Target: a family 25 glycoside hydrolase from Bacilli, possibly a single domain of it: MKKISIALGVFLSLSVSGIISETSASAASTVPVYRLYNKNTGEHFYTKSAFEKNSLKNSGWNDEGTGWIAATSGTPVYRVYNPNSVGGDHYYTMSKYEAQSLVKSGWRWDNGGNAAFYSGGNVNLYVAYNPNAGSGSHNYTTNSFEQNSLLNGGWKFGAVAWKVQAGGSTVTPPVGRTVYVAGKDSKVY

Starting nanobody, numbered sequentially along the chain: QVQLVESGGGSVQAGGSLRLSCAASGKTYNVMSMGWFRQAPGKEREGVAALERMSGVTYYADSVKGRFTVSLDNAKNTVYLQMNSLKPEDTALYYCAATGTAGVNPLDPDDYAYWGQGTQVTVSA

Structure prediction before any mutation:
């Protein structure tokens, strides 16, 4: 009989994952979503991509750490980009209908129309809107103190955008931090 | 918990206008979408108009496009339906509904979690 031990070797992480995805234990059931801040526009940008995070850091965005911990599957969250706002602006939604409607009105799909990340979990992710912003018109946070500070500072429409797996470790902006007037360098990427 | 209270229904002749109001109260931070639905006698409930709170995106049933306008006063947590050029076919019980963003059809009544009691709109020929 051949060394079944074999099978062991075959079971090596690779094959195990290969069969049923032993390695594929979906290696990560969660992933950090990074938060970056553009001090020239006032925009926060959210990505699970370390590549996007590092590219933005190299372009002068402030790395504010982990915004939240996201599921790696579930209901997709789409990111759309408004090229017509001064300095650009991103919006995040679980609603493909909302994203499609924004694109029809002149926004662009970001990330090729694929999910930027997924919703799922029991932790509230709050959103607020800044009607005075040319860019960075929405903020997303699991931190209710940050949310309340923004609303008290004049941000509007506080609501739960979707659920996430866990809160992050972001640096909370100082109270009274205002939207920057769109700077010439909305250059990103 | 979210409570919805409609007002503004009534009777009007064809070609007339009505404005419906829906005030939301309670845990309104659980609401991302608000909409208007209607049910005529013997028919299924259908979506009329809906609005996304954070983006201002609106949706309309084809039968009402250009005649109806949905709008929101977030400070009052109130959504409105301005109905112009009313037709007898618009006669129905009109419901306000609200939900969190679920990534589904905003005009599908099955996707809405909170409902008002409805207000009657009657359009005579």
């Amino acid at each position: 009989m051949k060394k079944i031990s074999i099978a062991l070797g075959v079971f090596l992480s690779l094959s195990v994952s290969g069969i049923i995805s032993e390695t594929s234990a979906s290696a990560a059931s969660t992933v950090p979503v990074y938060r970056l801040y553009n001090k020239n526009t006032g925009e926060h940008f959210y990505t699970k991509s370390a590549f996007e995070k590092n590219s933005l850091k190299n372009s002068g965005w402030n790395d504010e750490g982990t915004g939240w911990i996201a599921a790696t599957s579930g209901t997709p969250v789409y990111r759309v980009y408004n090229p017509n706002s001064v300095g650009g602006d991103h919006y995040y939604t679980m609603s493909k209908y909302e994203a499609q409607s924004l694109v029809k009105s002149g926004w662009r799909w970001d990330n090729g129309g694929n999910a930027a990340f997924y919703s799922g979990g029991n932790v509230n992710l709050y959103v607020a809107y800044n009607p005075n912003a040319g860019s960075g018109s929405h903020n997303y946070t699991t931190n209710s103190f940050e949310q309340n500070s923004l609303l008290n500072g004049g941000w509007k429409f506080g609501a739960v955008a979707w659920k996430v797996q866990a809160g992050g470790s972001t640096v909370t902006p100082p109270v009274g931090r205002t939207v920057y007037v769109a700077g010439k360098d909305s250059k990103v990427y | 918990q979210v409570q919805l209270v409609e007002s503004g229904g009534g009777s009007v002749q064809a070609g007339g206008s009505l404005r419906l109001s829906c005030a939301a109260s309670g845990k309104t931070y659980n609401v991302m979408s608000m909409g208007w639905f209607r049910q005529a006698p013997g028919k299924e409930r259908e979506g009329v108009a809906a609005l996304e709170r954070m983006s201002g995106v609106t949706y309309y049933a084809d039968s009402v496009k250009g005649r109806f306008t949905v709008s929101l006063d977030n400070a009052k947590n109130t959504v409105y339906l301005q109905m112009n050029s009313l037709k007898p076919e618009d006669t129905a019980l009109y419901y306000c509904a609200a939900t969190g963003t679920a990534g589904v059809n905003p005009l599908d009544p099955d996707d809405y979690a909170y409902w008002g009691q409805g207000t009657q709109v009657t359009v005579s020929a």

All structures and binding outcomes below were computed by structure prediction, and none was measured experimentally.

## Mutant 1

Combining p.Val31Phe in CDR1 with p.Arg53Glu in CDR2 was predicted to strengthen binding over the starting design. Binder Arg53 had only grazed target Phe157, Gly158 and Ala159, whereas Glu53 rested against Phe157. Phe31 made no lasting contact, where valine had brushed target Ala159. Binder Asn30 also reached Phe157, and binder Tyr29 traded a backbone hydrogen bond with target Val160 for packing against Tyr126 and Val160. Neither edit could be credited alone, and both entered the baseline.

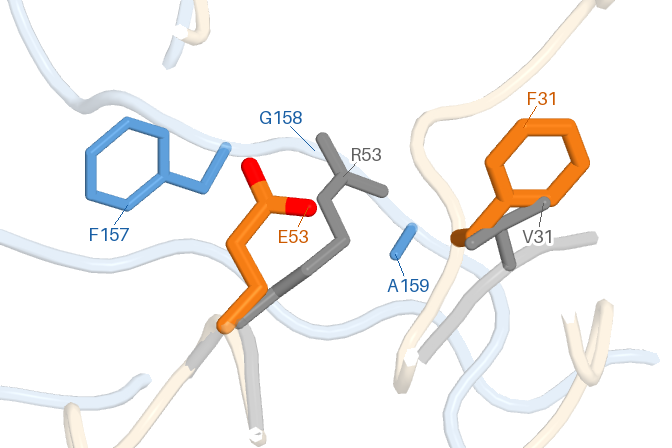
Edits p.Arg53Glu and p.Val31Phe near target Phe157, Gly158 and Ala159, with old side chains gray, new ones orange and target residues blue. The close-ups each come from a single predicted structure, whose polar contacts are dashed; the description keeps to bonds found in a majority of the models.

## Mutant 2

With p.Asn30Ile in CDR1, predicted binding was much weaker than the baseline's. Asn30 had lain against target Phe157 and formed two hydrogen bonds to the backbone of target Gly158. Isoleucine kept the packing and the backbone-to-backbone bond but lost the other, suggesting that this loop rewards a polar side chain. Binder Met32 and Met54 also left target Val127.

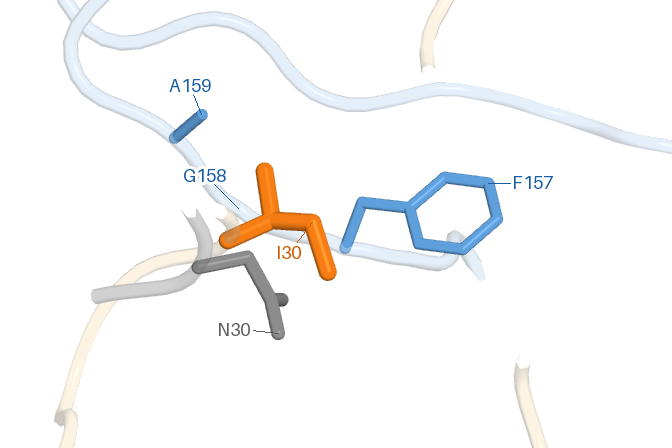
Edit p.Asn30Ile near target Phe157, Gly158 and Ala159.

## Mutant 3

The CDR1 pair p.Asn30Phe and p.Met32Leu sharply decreased predicted affinity. Phe30 still met target Phe157 but lost both bonds to Gly158. Met32 had spanned target strand residues Val127, Ala159, Val160 and Ala161, of which the shorter, branched leucine reached only Ala161. Either loss could have been responsible.

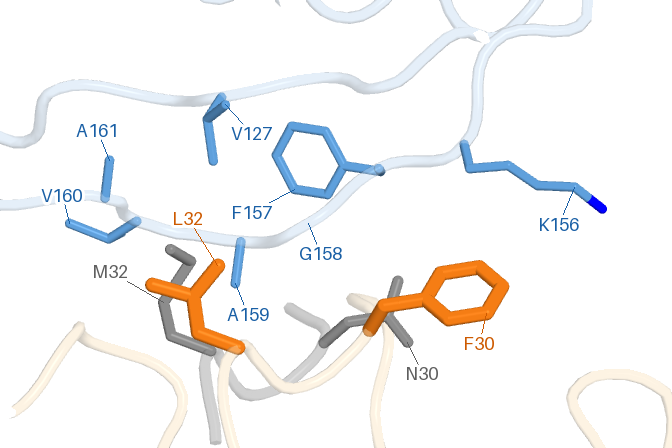
Edits p.Met32Leu and p.Asn30Phe near target Val127 and Phe157 to Ala161.

## Mutant 4

In CDR2, p.Ser55Trp was expected to hurt binding. Serine had touched target Tyr91 and hydrogen-bonded to Glu98 in a target helix. Tryptophan gave up that bond while extending to target Leu102, Trp107, Tyr129 and His138. Binder Asn30 lost a bond to Gly158 and Met32 left Val127, so the added bulk may have displaced CDR1.

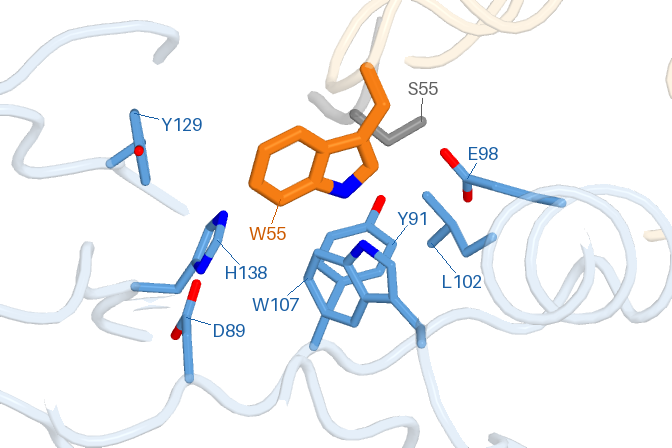
Edit p.Ser55Trp near target Tyr91, Glu98, Leu102, Trp107, Tyr129 and His138.

## Mutant 5

Together, p.Met32Phe in CDR1 and p.Gly100Leu in CDR3 were predicted to weaken binding greatly. The mutant could not be placed reliably on the target, so its contacts were unknown. Met32 had lain across target Val127 and Ala159 to Ala161, and Gly100 had skimmed Val160. Two bulkier side chains may have crowded this patch.

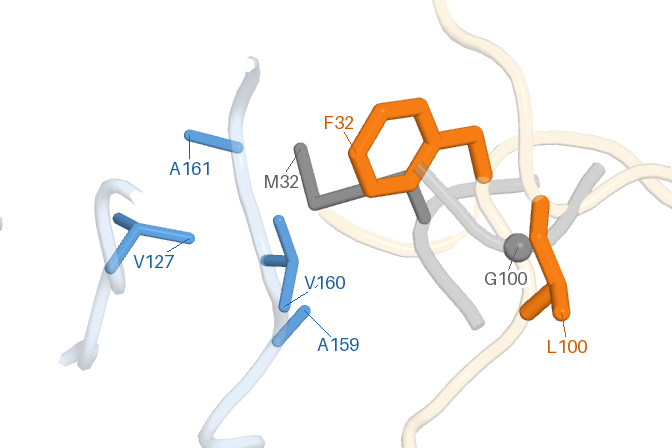
Edits p.Met32Phe and p.Gly100Leu near target Val127, Ala159, Val160 and Ala161.

## Mutant 6

Predicted affinity decreased with p.Val57Phe in CDR2. Phenylalanine contacted the same target helix residues as valine, Ser101 and Leu102. Binder Glu52 gained a hydrogen bond to target Ser95, but Met54 lost its bond to target His138 and Met32 left Val127 and Ala159. The ring apparently disturbed other contacts without finding new partners itself.

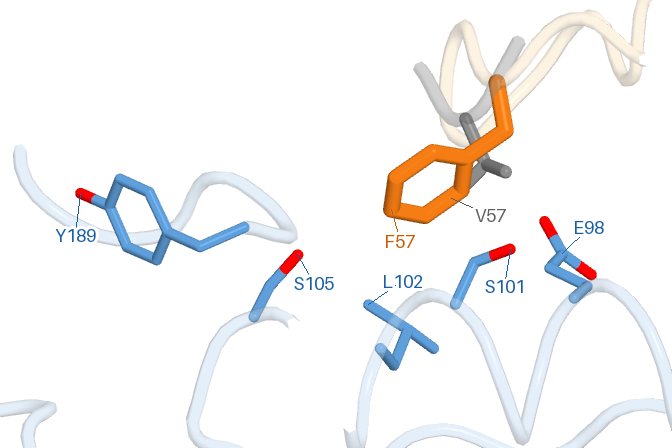
Edit p.Val57Phe near target Glu98, Ser101 and Leu102.

## Mutant 7

The CDR3 edits p.Gly100Arg and p.Gly103Glu made predicted binding much weaker. The glycines had lightly touched target Val160 and target Met94 and Ser95, respectively. Arg100 found no stable partner and Glu103 only brushed Ser95, while CDR1 lost contacts with Phe157, Val127 and Ala159. The loop may need glycine's small size or flexibility at one or both positions.

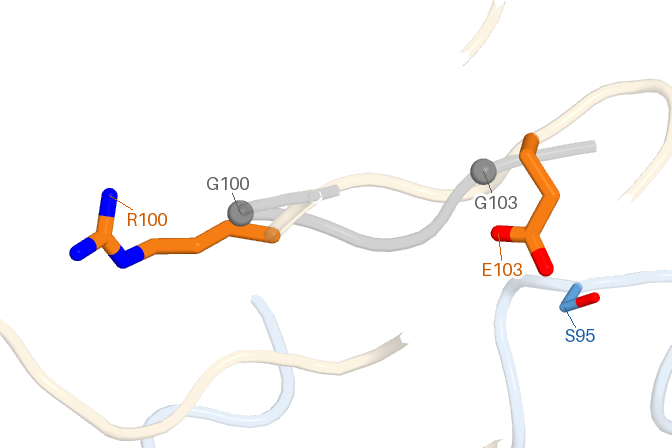
Edits p.Gly103Glu and p.Gly100Arg near target Ser95, with the old binder laid onto the new pose.

## Mutant 8

On its own, p.Met54Val in CDR2 caused a large decrease in predicted affinity. Met54 had nestled among target Tyr91, Val127, His138 and Phe157, with a backbone hydrogen bond to His138. The mutant had no dependable modelled position. Valine was probably too short for this largely aromatic site, which suits a long, flexible, nonpolar side chain.

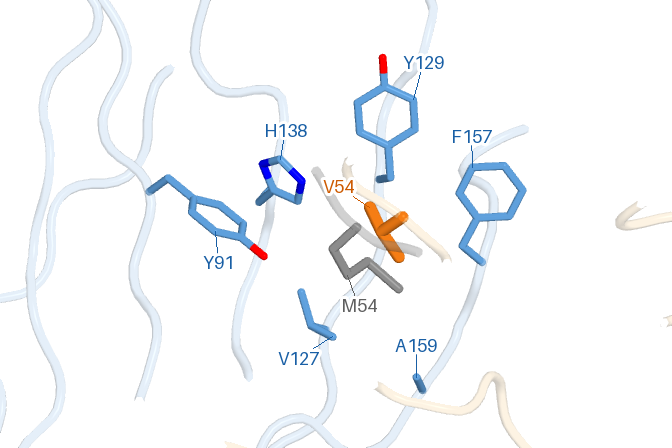
Edit p.Met54Val near target Tyr91, Val127, His138 and Phe157, with the mutant laid onto the earlier design's pose.

## Mutant 9

Introducing p.Ser55Tyr in CDR2 was predicted to weaken binding. Tyrosine contacted target Tyr91, Leu102, Trp107 and His138, and replaced serine's hydrogen bond to Glu98 with one to His138. As with tryptophan, binder Asn30 lost a bond to Gly158 and Met32 left Val127, again suggesting that local bulk carried a cost elsewhere.

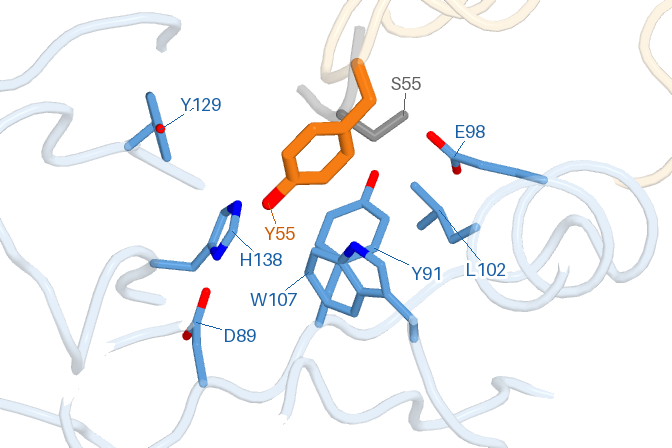
Edit p.Ser55Tyr near target Tyr91, Glu98, Leu102, Trp107 and His138.

## Mutant 10

Predicted binding was stronger with p.Glu53Ile in CDR2. Both side chains lay against target Phe157 and no other contact changed, so the contacts alone did not explain the gain. A nonpolar side chain plausibly suits an aromatic ring better than a carboxylate, which is costly to shield from water. The edit joined Phe31 in the new baseline.

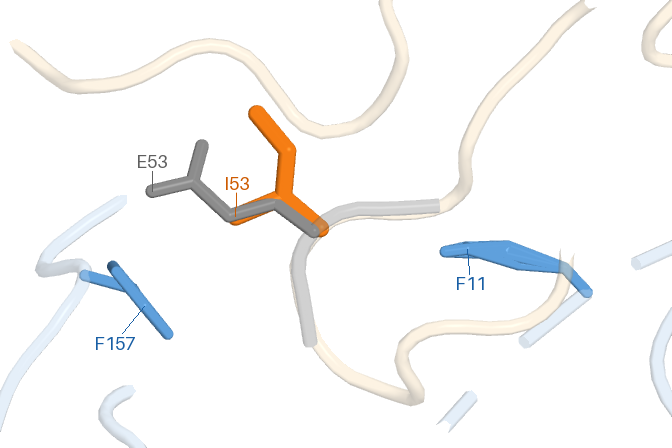
Edit p.Glu53Ile near target Phe157, with the old binder laid onto the new pose.

## Mutant 11

The CDR2 combination of p.Ser55Val and p.Tyr59Phe was expected to hurt binding severely. Ser55 had hydrogen-bonded to target Glu98, while Tyr59 had bonded to its backbone and leaned on Tyr97. Each edit removed a hydroxyl, possibly loosening the hold on this helix, but the predicted complex was too uncertain to show new contacts.

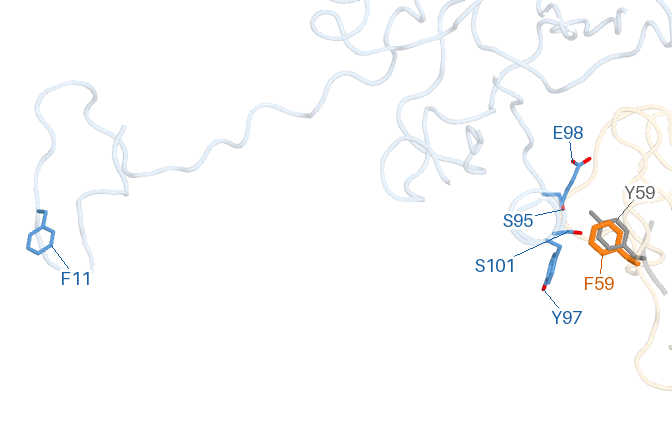
Edit p.Tyr59Phe near target Tyr97, Glu98 and Ser101.

## Mutant 12

Predicted affinity decreased steeply when p.Glu52Asn in CDR2 accompanied p.Asn105Lys in CDR3. Asn52 replaced a close approach of like charges with a hydrogen bond to target Glu98, but Lys105 lost asparagine's contact with target Tyr97. The binder shifted, and CDR1 lost contacts with Tyr126, Phe157 and Val160. Whether relieving the repulsion would help on its own remained unresolved.

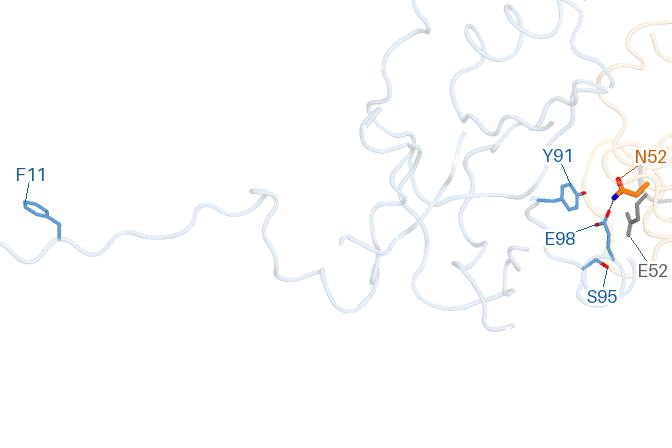
Edit p.Glu52Asn near target Tyr91, Ser95 and Glu98.

## Mutant 13

Pairing p.Asn30Tyr in CDR1 with p.Ile53Val in CDR2 was predicted to weaken binding substantially. Like Ile30, Tyr30 stayed against target Phe157 but kept only the backbone-to-backbone bond to Gly158. The shorter Val53 no longer held Phe157, and binder Met54 lost target His138. The two edits' contributions could not be separated.

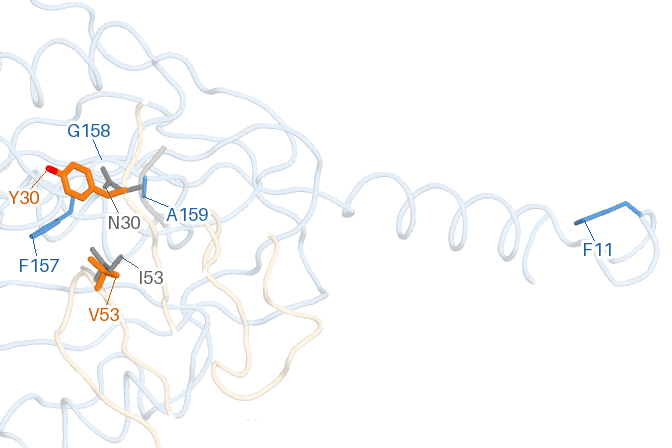
Edits p.Asn30Tyr and p.Ile53Val near target Phe157, Gly158 and Ala159.

## Mutant 14

In CDR3, p.Val104Phe left predicted binding far weaker. The backbone of Val104 had hydrogen-bonded to Ser95 in a target loop, whereas phenylalanine merely grazed Ser95 and Tyr97. Binder Asn30 also lost Phe157 and its backbone bond to Gly158. The larger side chain may have pushed CDR3 out of position.

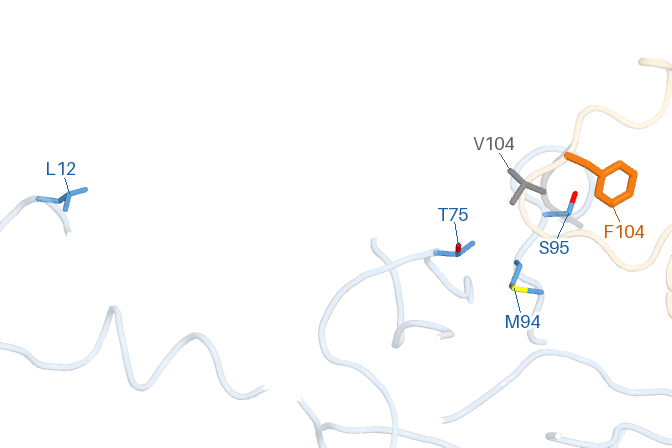
Edit p.Val104Phe near target Thr75, Met94 and Ser95.

## Mutant 15

The CDR2 edit p.Thr58Lys left predicted affinity essentially unchanged. Neither threonine nor lysine made a persistent target contact, which probably explained why the added charge was tolerated. The baseline kept Thr58.

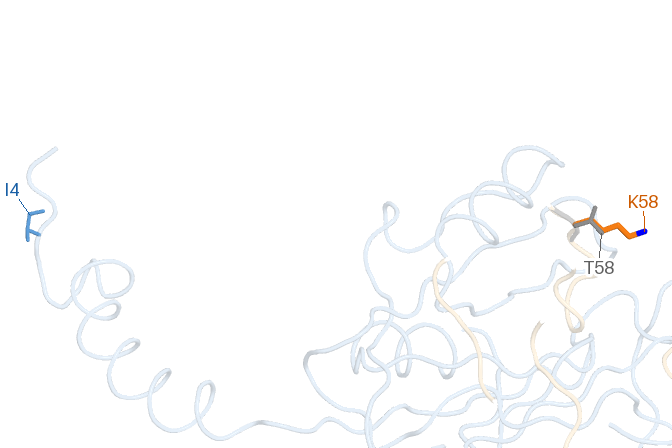
Edit p.Thr58Lys shown with target Ile4.

## Mutant 16

A large decrease in predicted affinity followed p.Ser55Thr in CDR2. Threonine retained serine's contact with target Tyr91 and bond to Glu98, and added packing against Glu98 and Leu102. However, binder Thr101 left target Val160, and the backbone bonds from binder Ala102 to Ala161 and Val104 to Ser95 disappeared. Even one extra methyl group seemed enough to unseat CDR3.

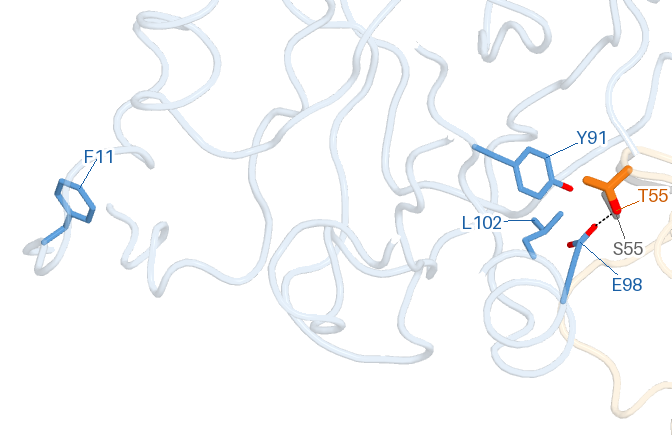
Edit p.Ser55Thr near target Tyr91, Glu98 and Leu102.

## Mutant 17

In CDR3, p.Val104Ile was expected to hurt binding greatly. Isoleucine lost valine's backbone bond to target Ser95 and only brushed Tyr97, while CDR1 lost contacts with target Tyr126, Val160 and Gly158. Together with the phenylalanine result, this suggested little room for anything larger than valine.

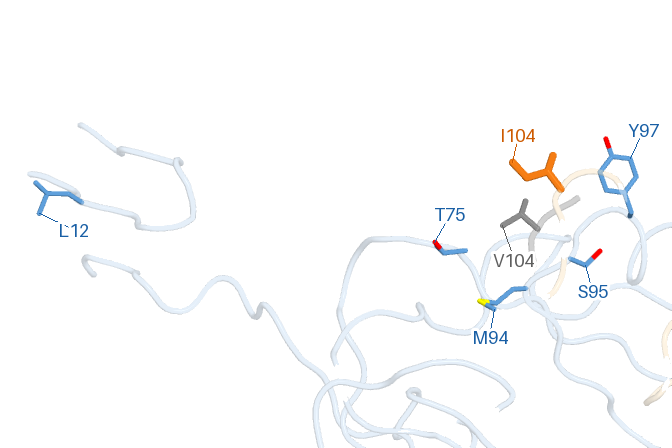
Edit p.Val104Ile near target Met94, Ser95 and Tyr97.

## Final design and target preferences

Mutant 10 was the best design overall, carrying p.Val31Phe and p.Arg53Ile relative to the start. Its predicted binding was much stronger than the starting design's, and its interface was modelled with confidence.

Final sequence: QVQLVESGGGSVQAGGSLRLSCAASGKTYNFMSMGWFRQAPGKEREGVAALEIMSGVTYYADSVKGRFTVSLDNAKNTVYLQMNSLKPEDTALYYCAATGTAGVNPLDPDDYAYWGQGTQVTVSA

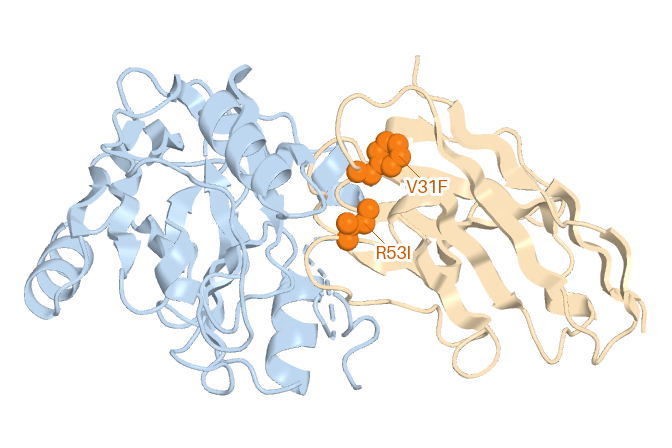
The final complex, with the target pale blue, the binder pale orange and side chains differing from the start as orange spheres.

The predictions favored long, flexible, nonpolar side chains on the target's strands: binder Met54 among Tyr91, Val127, His138 and Phe157 and, on less direct evidence, Met32 over Val127 and Ala159 to Ala161. At the target's Phe157 and Gly158 loop, they favored nonpolar Ile53 against the ring and small, polar Asn30 bonding to the backbone.

Along the target helix, the favored design had small Ser55 and the hydroxyl-bearing Tyr59 bonded to Glu98, compact Val57 against Ser101 and Leu102, and Asn105 and Pro106 beside Tyr97. CDR3 was held by backbone bonds from Ala102 to target Ala161 and from Val104 to target Ser95.

The predictions argued against shortening Met54, replacing Asn30 with a hydrophobic residue, or enlarging binder positions 55, 57 and 104. Mutants that replaced the CDR3 glycines also fared poorly, though only paired edits were tested. Extra local contacts repeatedly failed to raise predicted affinity when hydrogen bonds and packing elsewhere were lost.